Our target is a C-type lectin domain-containing protein from Eupercaria, a large group of bony fishes, and the stretch we use may be only one domain of it. C-type lectin domains are best known for binding sugars.

The target's sequence: MENGTMQTHHFVPFYCFSLTAVEVKKTWEGALEYCRETHTDLTTLQSDTEQLLTLSEIRHDHITGRVWIGLRFLGDHWLWVNGDPMVYENWRQGDQEHQCPLRKRCGALTKEGHWENWDCGEELHFISLAMRTV

The binder is a nanobody, a single antibody domain that reaches its target mainly through three loops, CDR1, CDR2 and CDR3. Numbers simply count along each chain.

The starting binder: QVQLQESGGGLVQAGGSLRLSCAASGNTSSIEIMGWYRQAPGKEREFVAGIISDGNTLYADSVKGRFTISRDNAKNTVYLQMNSLKPEDTAVYYCAVIVRLYGDYYEYKMYWGQGTQVTVSS

Predicted complex (target, then binder):
């Protein structure tokens, strides 16, 4: 009987997404340097699932402000500094500045989980990504 | 181990509503995220909505304003209220939960339901 019976079975897939919320504040460039000294990088976000996981980690670590992610405007486009493809976007609704940024040019994640073009010189907490595995 | 049991799918006319439910059982104390994904024939599975243990939510752009995710912590159950349904919402809807593993690095395991069919007719 399909109405709430116990006949359904669930598969246990792997999803490894090795994130660290770094408890010191740094400028965007300082945060990148910190990550690379430990052989990691500023995190990227490739899907809504990764977005949710990152938000969950920020909240577990009691971070209440914006955090740096590996998003930077260079040349004429936004890119992930570790070279990951830009296949997912979650810009804050109303942030039209990111479309043609004259100033700032670094990507931050708000506490609501949206991306904003932000002042690279501001010191923020940041998210390090060590490994993404299946 | 976490076991998931979905219910609430079916056939509905465009503009109508359905409410999906997913009850989690087993070792549920470490569930961080409960959510819904969907897969239409010939397409990749896509995110629909998720809810974190503290109640915050995320929605795919295609469903914002029409779908609402909610969670009953006492029952370890997640719900998806789907309003203003469109034929393009037709898919198998999968419940998912994500548990957090404790350690120096944060690792996650995803558990999936077997899916429930939602069909929206014109």
């Amino acid at each position: 009987m399909e109405n709430g019976t116990m006949q359904t079975h669930h598969f246990v897939p792997f999803y490894c997404f090795s994130l660290t919320a770094v408890e010191v504040k740094k400028t965007w460039e300082g945060a990148l340097e910190y990550c690379r000294e430990t052989h990691t990088d500023l995190t990227t976000l490739q899907s809504d699932t990764e977005q949710l996981l990152t938000l969950s980690e920020i909240r577990h670590d009691h971070i209440t402000g914006r955090v740096w992610i590996g998003l930077r405007f260079l040349g004429d486009h936004w890119l992930w500094v570790n070279g990951d493809p830009m296949v997912y976007e979650n810009w804050r609704q109303g942030d039209q500045e990111h479309q043609c940024p004259l100033r700032k040019r670094c990507g931050a994640l708000t506490k609501e989980g949206h991306w904003e073009n932000w002042d690279c010189g501001e010191e923020l907490h940041f998210i390090s990504l060590a490994m993404r595995t299946v | 181990q976490v076991q998931l049991q979905e219910s609430g799918g079916g056939l509905v006319q465009a503009g109508g509503s359905l409410r999906l439910s997913c009850a989690a059982s087993g070792n549920t104390s470490s569930i961080e995220i409960m959510g819904w994904y969907r897969q239409a024939p010939g397409k990749e599975r896509e995110f629909v909505a998720g809810i974190i243990s503290d109640g915050n939510t995320l929605y795919a752009d295609s469903v914002k304003g029409r779908f609402t995710i909610s969670r009953d912590n006492a029952k370890n159950t997640v719900y998806l209220q789907m309003n203003s349904l469109k034929p393009e919402d037709t898919a198998v809807y999968y419940c998912a939960v994500i548990v957090r593993l404790y350690g120096d690095y944060y690792e996650y395991k995803m558990y999936w339901g077997q899916g429930t069919q939602v069909t929206v007719s014109s």

The site has two main parts. One is a helix, from Asp48 to Glu57, that offers leucines (Leu52, Leu53, Leu55) alongside the acidic Glu57. The other is a strand, from Tyr15 to Thr20, with Phe14 beside it. Arg59 and Glu112 sit in nearby loops. In the starting pose, CDR2 covers the helix, with the binder's Ile52 and Leu58 on the leucines and its Asp54 paired with the target's Arg59. CDR3 runs between helix and strand, and its Arg100 pairs with Glu57.

Everything here, poses and outcomes alike, comes from a structure prediction model, and real binding may differ. Each variant changes the current lead, which at first is the starting binder.

## Variant 1: G50Y with M110T

Gly50, in CDR2, has only marginal contact with the target's Leu52. Met110, late in CDR3, rests against Tyr15. The first swap adds a large aromatic ring; the second trades a long, greasy side chain for a short, polar one.

Computed binding goes down sharply, and the lead stays as it is. The model finds no pose it trusts, so there are no new contacts to read. A bulky ring where there was no side chain may crowd the helix, but the pair doesn't tell us which swap does the harm.

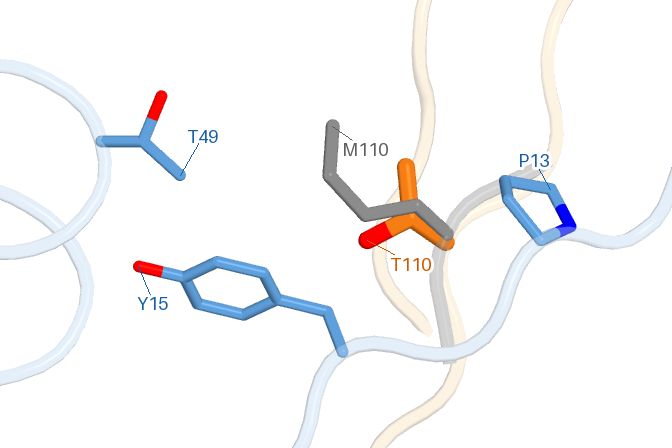
M110T laid onto the earlier design's pose, with the old side chain in gray, the new one in orange and the target's Pro13, Tyr15 and Thr49 in blue. In every panel, a dashed line is a polar contact in that particular model; the text counts only contacts that most of the models share.

## Variant 2: E32T with M110L

Glu32, in CDR1, hydrogen-bonds to the target's Ser56 and His60. Met110 again starts out against Tyr15. Threonine removes a negative charge, while leucine stays greasy.

The pair is predicted to be tolerated, with no real change, so neither swap is carried forward. Thr32 keeps the hydrogen bond to Ser56 but loses His60. Leu110 has no lasting contact, though the binder's Tyr108 now reaches Tyr15 as the pose shifts. That new contact may offset part of the loss.

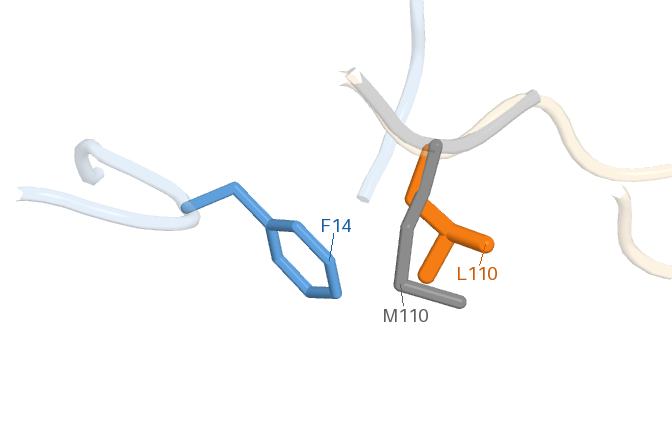
M110L, with the old binder laid onto the new pose, near the target's Phe14.

## Variant 3: G50I with I52W

Both positions are in CDR2. Gly50 lies close to Leu52, and Ile52 is buried against Leu52, Leu55 and Ser56. One swap adds a branched side chain, and the other replaces a medium-sized one with the largest of all.

This is predicted to be very damaging, and the lead is unchanged. No reliable pose comes back. The likely reason is size, since both swaps add bulk on the side facing the helix, but their effects can't be separated.

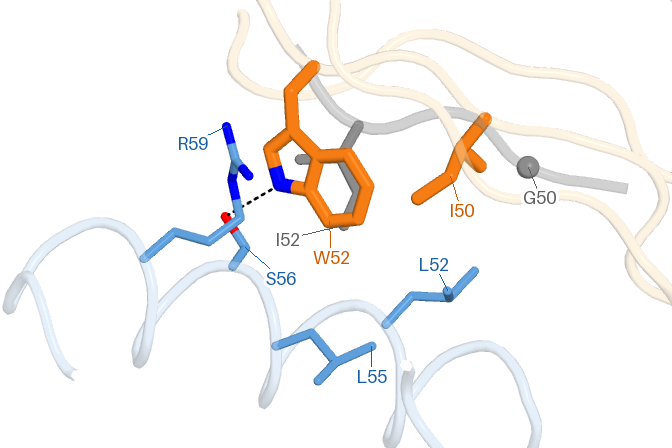
I52W and G50I beside the target's Leu52, Leu55, Ser56 and Arg59.

## Variant 4: G50V with N56Y

Gly50 appears again, this time with a smaller branched replacement. Asn56, also in CDR2, lies against the target's Arg59, and tyrosine would give it an aromatic ring.

Computed binding falls steeply, and neither swap is kept. Once more the model settles on no dependable pose. Every variant so far with a side chain at position 50 has failed badly, which hints at a lack of room there. Tyr56 can't be judged from this pair.

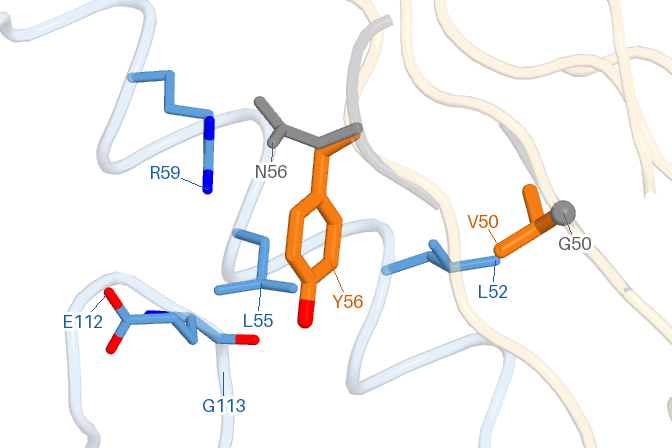
N56Y and G50V laid onto the earlier design's pose, near the target's Leu52, Leu55, Arg59, Glu112 and Gly113.

## Variant 5: N56F with Y105P

Asn56 still touches only Arg59. Tyr105, in CDR3, just grazes Ser18 and Thr20 on the target's strand. Here position 56 gains a ring without a hydroxyl, and position 105 loses its ring.

Computed binding goes up, and both swaps enter the current lead. Phe56 now covers Leu55, Arg59 and Glu112, while Pro105 only brushes Ser18. The broader greasy contact at 56 is a plausible source of the gain, although proline's share is unknown.

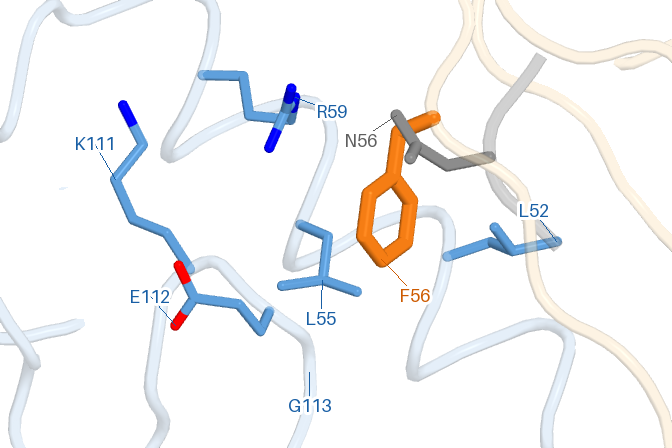
N56F among the target's Leu52, Leu55, Arg59, Lys111, Glu112 and Gly113.

## Variant 6: D54S with Y108R

Asp54, in CDR2, forms a salt bridge with the target's Arg59. Tyr108, in CDR3, sits against Leu53 and Glu57 and hydrogen-bonds to Glu57. Serine gives up a charge; arginine gives up a ring and gains one.

The pair is predicted to be damaging, so the lead holds. Ser54 hardly meets Arg59. Arg108 does form a salt bridge with Glu57, but that doesn't make up for the losses. The missing charge pair at 54 and the missing ring at 108 are both reasonable suspects.

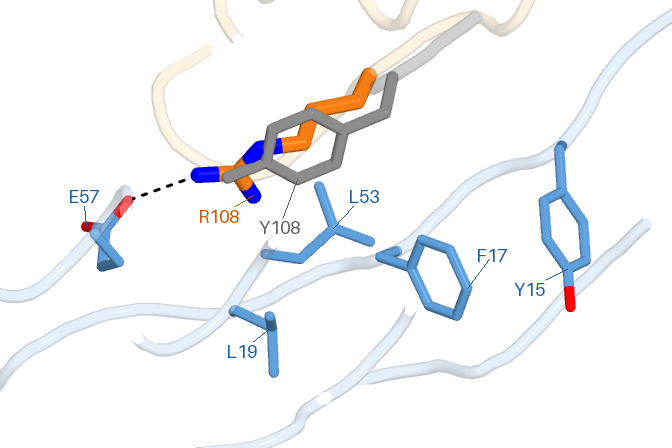
Y108R near the target's Tyr15, Phe17, Leu19, Leu53 and Glu57.

## Variant 7: E32K with E107I

Glu32 has its hydrogen bonds to Ser56 and His60. Glu107, in CDR3, only skims Phe17. Lysine reverses the charge at 32, and isoleucine makes 107 greasy.

Computed binding goes up, and the current lead takes on both swaps. Ile107 now nestles against the target's Phe14 and Cys16, a natural match of greasy surfaces. Lys32 has only light contact with Ser56 and Glu57, yet a positive charge should suit acidic Glu57 better than a negative one. The two contributions remain entangled.

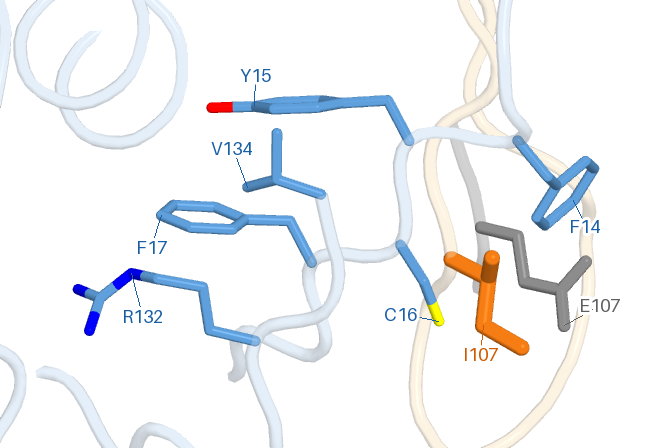
E107I beside the target's Phe14, Tyr15, Cys16, Phe17, Arg132 and Val134.

## Variant 8: G50F with Y108F

Gly50 still barely meets Leu52. Tyr108 now lies against Phe17, Leu53 and Glu57, and keeps its hydrogen bond to Glu57. Phenylalanine at 108 removes just the hydroxyl.

Computed binding drops a long way, and the lead stays put. Phe108 keeps its packing and adds Leu19, but the hydrogen bond is gone. Phe50 presses on Leu52, while Phe56 loses Leu52 and Leu58 loses Asp48 and Gln51. It looks as if bulk at 50 displaces its CDR2 neighbors, though the lost hydroxyl may also count.

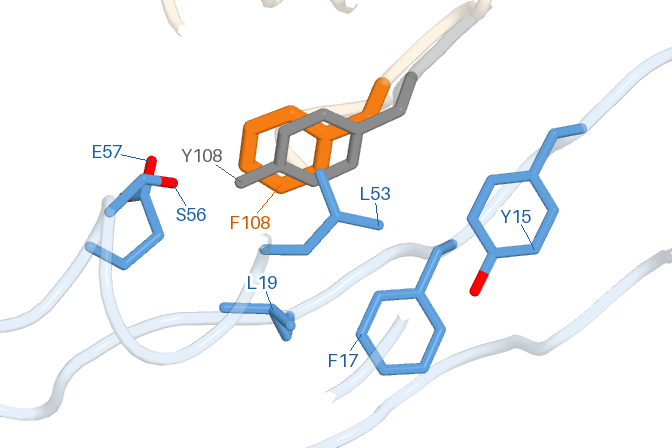
Y108F near the target's Tyr15, Phe17, Leu19, Leu53, Ser56 and Glu57.

## Variant 9: F56H with Y106G

Phe56 covers Leu52, Leu55, Arg59 and Glu112. Tyr106, in CDR3, lightly touches the strand from Phe17 to Thr20. Histidine is a smaller, more polar ring, and glycine has no side chain at all.

The pair is predicted to be tolerated: computed binding stays about level, and the lead is kept. His56 holds on to Arg59 and Glu112 but leaves both leucines. Gly106 still grazes Phe17, Ser18 and Leu19, which suggests that the tyrosine side chain matters little here.

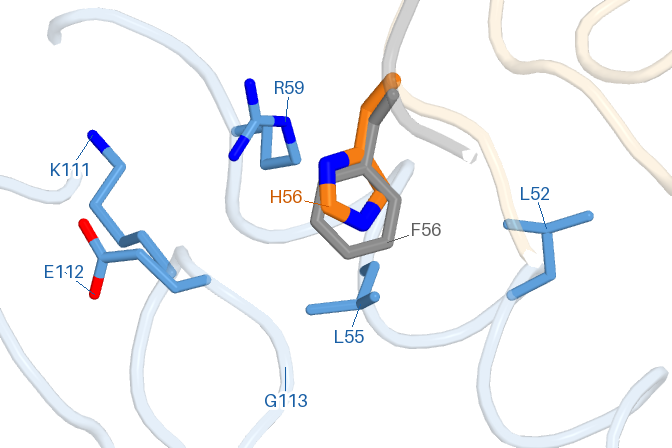
F56H among the target's Leu52, Leu55, Arg59, Lys111, Glu112 and Gly113.

## Variant 10: I52R with R100Y

Ile52 is buried against Leu52, Leu55 and Ser56. Arg100, in CDR3, has a salt bridge with the target's Glu57. One swap brings a charge to a greasy spot, and the other takes a charge away from an acidic partner.

This proves very damaging in the prediction, and nothing is carried forward. The pose is no longer trustworthy. Either mismatch could explain the fall, and the pair can't say which weighs more.

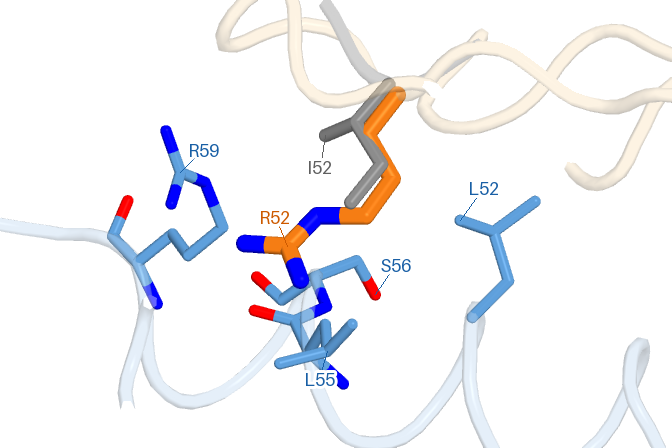
I52R laid onto the earlier design's pose, near the target's Leu52, Leu55, Ser56 and Arg59.

## Variant 11: Y106M with Y111F

Tyr106 has its light touches along the strand. Tyr111, at the end of CDR3, has no lasting contact in the current lead. Methionine is flexible and greasy; phenylalanine only drops a hydroxyl.

Computed binding hardly moves, so the pair counts as tolerated and the lead remains. Met106 skims Phe17 and Ser18, and Phe111 finds Val12. Neither position seems to carry much of the predicted interface through its side chain.

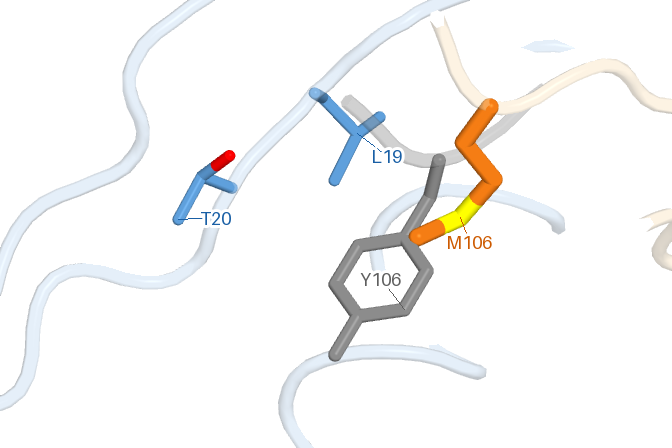
Y106M near the target's Leu19 and Thr20.

## Variant 12: D54N with I98V

Asp54 holds its salt bridge with Arg59. Ile98, in CDR3, makes slight contact with Thr49 and Leu53. Asparagine is about the same size as aspartate but uncharged, and valine is a slightly smaller isoleucine.

Computed binding goes down, and the lead doesn't change. Asn54 turns to His60, with a hydrogen bond, and the Arg59 salt bridge is lost. Phe56 leaves Arg59 too. Val98 touches the same residues as before, so the lost charge pair is the likelier cause, though not a proven one.

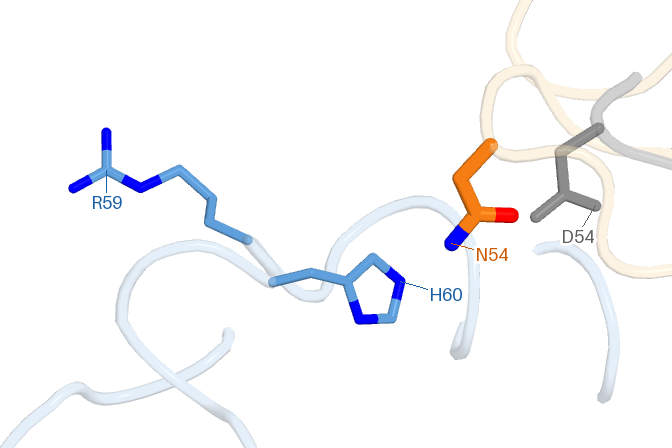
D54N beside the target's Arg59 and His60.

## Variant 13: I52V with Y111F

Ile52 fills its place against Leu52, Leu55 and Ser56, and Tyr111 is still without a steady partner. Valine is one carbon shorter than isoleucine.

The pair is predicted to be damaging, and the lead stands. Val52 keeps Leu52 and Ser56 but loses Leu55, while Phe111 finds no partner. Y111F was tolerated alongside Y106M in this same lead, so suspicion falls on the shorter side chain at 52.

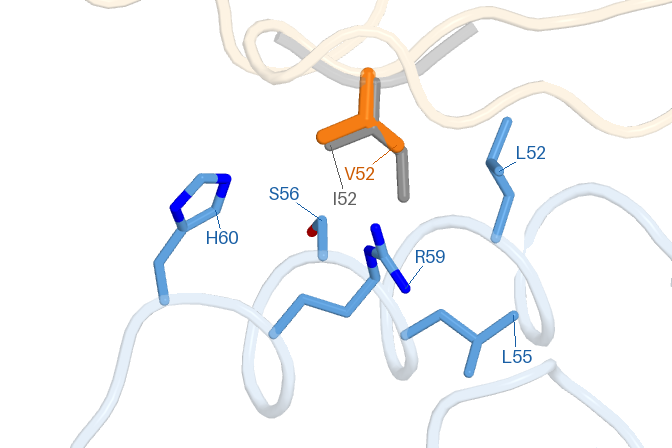
I52V near the target's Leu52, Leu55, Ser56, Arg59 and His60.

## Variant 14: I33V with V99L

Ile33, in CDR1, rests on Leu52, Leu53 and Ser56. Val99, in CDR3, has no steady contact with the target. One swap trims a greasy side chain, and the other lengthens one.

Computed binding goes up, and both swaps join the current lead. Val33 keeps the two leucines, and Leu99 still touches nothing for long. As the pose shifts, Lys32 settles on Ser56, Tyr108 reaches Leu19, and the backbone of Tyr106 hydrogen-bonds to Ser18. These changes fit the gain, but the contacts don't show how the swaps produce them.

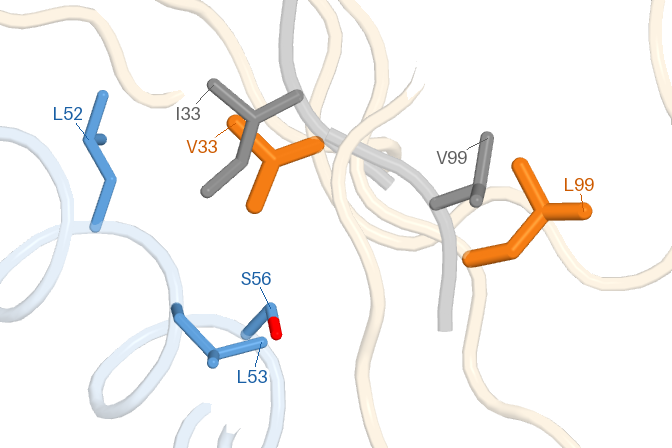
I33V and V99L near the target's Leu52, Leu53 and Ser56.

## Variant 15: I51P with I52V

Ile51, in CDR2, only skims Leu52. Its neighbor Ile52 sits against Leu55 and Ser56. Proline stiffens the backbone, and valine again shortens position 52.

Computed binding falls heavily, and the lead is kept. Val52 holds Leu55 and Ser56 and even adds Arg59, but Phe56 loses Leu52 and Leu55, and Lys32 loses Ser56. A stiffer backbone may disturb the loop, though valine could contribute as well.

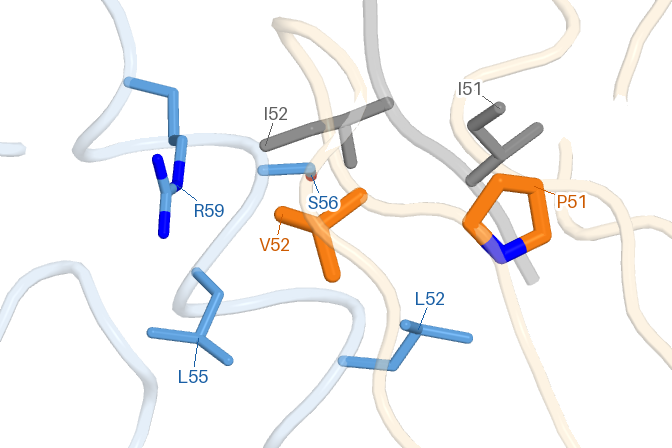
I52V and I51P beside the target's Leu52, Leu55, Ser56 and Arg59.

## Variant 16: D54N with K109V

Asp54 pairs with Arg59, and Lys109, in CDR3, lies against Cys16. Both swaps remove a charge.

This is predicted to be severely damaging, and the lead stays. Asn54 now has no steady contact, and Val109 barely reaches Phe14. In CDR3, the backbone hydrogen bonds from Tyr106 to Ser18 and from Tyr108 to Phe17 disappear. Losing the Arg59 salt bridge is a likely part of the cost; the role of Lys109 is less clear.

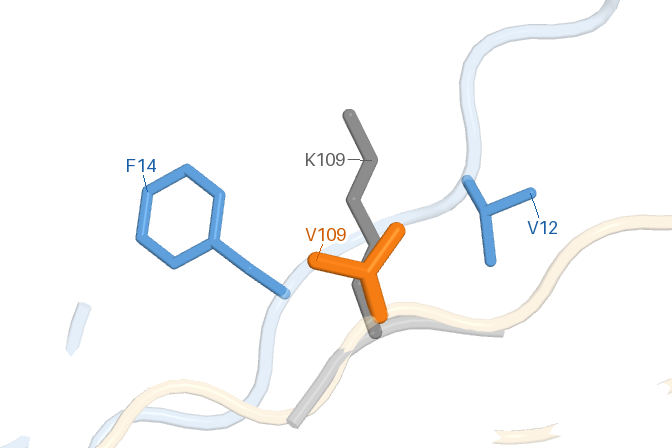
K109V, with the old binder laid onto the new pose, near the target's Val12 and Phe14.

## Variant 17: D54Y with R100Y

Two salt bridges are at stake: Asp54 with the target's Arg59, and Arg100 with its Glu57. Both charged side chains become tyrosine.

Computed binding plunges, and neither swap is adopted. Tyr54 hydrogen-bonds to His60 and to the backbone of Leu55, but Tyr100 only grazes Glu57. Both salt bridges are gone, and Phe56 and Ile98 lose contacts too. New hydrogen bonds apparently don't replace the two charge pairs.

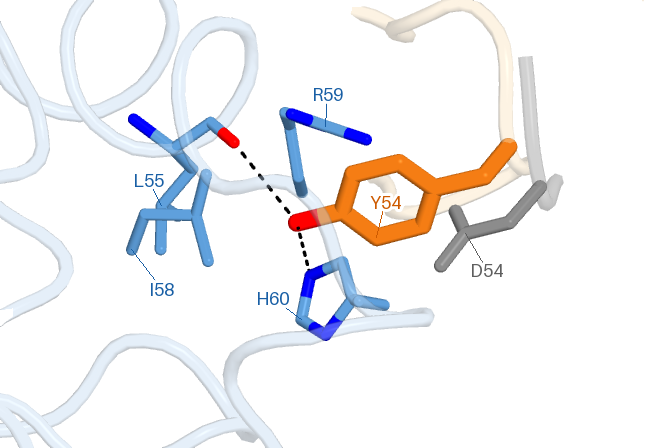
D54Y near the target's Leu55, Ile58, Arg59 and His60.

## The final design

The best design overall is the lead from variant 14, which carries N56F, Y105P, E32K, E107I, I33V and V99L. Its computed binding is far better than the starting binder's, and in its predicted pose Lys32 forms a salt bridge with Glu57.

The final sequence: QVQLQESGGGLVQAGGSLRLSCAASGNTSSIKVMGWYRQAPGKEREFVAGIISDGFTLYADSVKGRFTISRDNAKNTVYLQMNSLKPEDTAVYYCAVILRLYGDPYIYKMYWGQGTQVTVSS

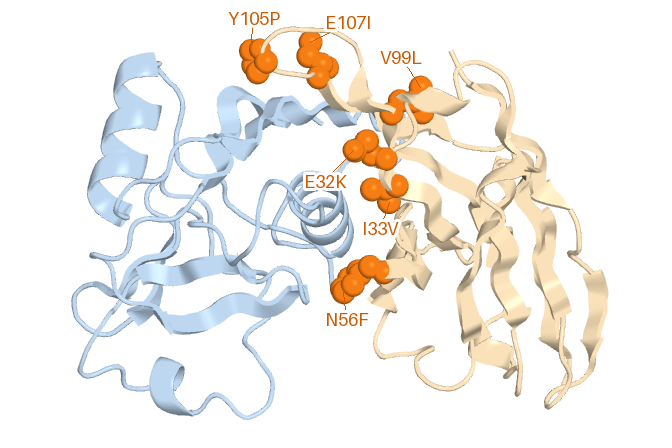
The whole final complex, with the target in pale blue, the binder in pale orange and the side chains that differ from the start as orange spheres.

## What this target wants from a binder

The predictions favor a greasy CDR2 over the target's helix. Position 52 does best as isoleucine: tryptophan, arginine and valine all came with losses, though always beside another swap. Position 56 gains from phenylalanine, and histidine is tolerated. Position 50 is best left as glycine, since all four larger residues tried there came with steep drops.

Charge should match charge. Aspartate at 54 faces Arg59, and every replacement came with a loss. Arginine at 100 faces Glu57, and both variants with tyrosine there did badly. Lysine at 32 also suits Glu57.

In CDR3, tyrosine at 108 offers both a ring and a hydrogen bond, and isoleucine at 107 suits the greasy patch around Phe14. Position 106 is forgiving. The things to avoid are bulk at 50, lost charge at 54 or 100, and a stiff proline at 51, with the reminder that swaps made in pairs leave some of the blame unsettled.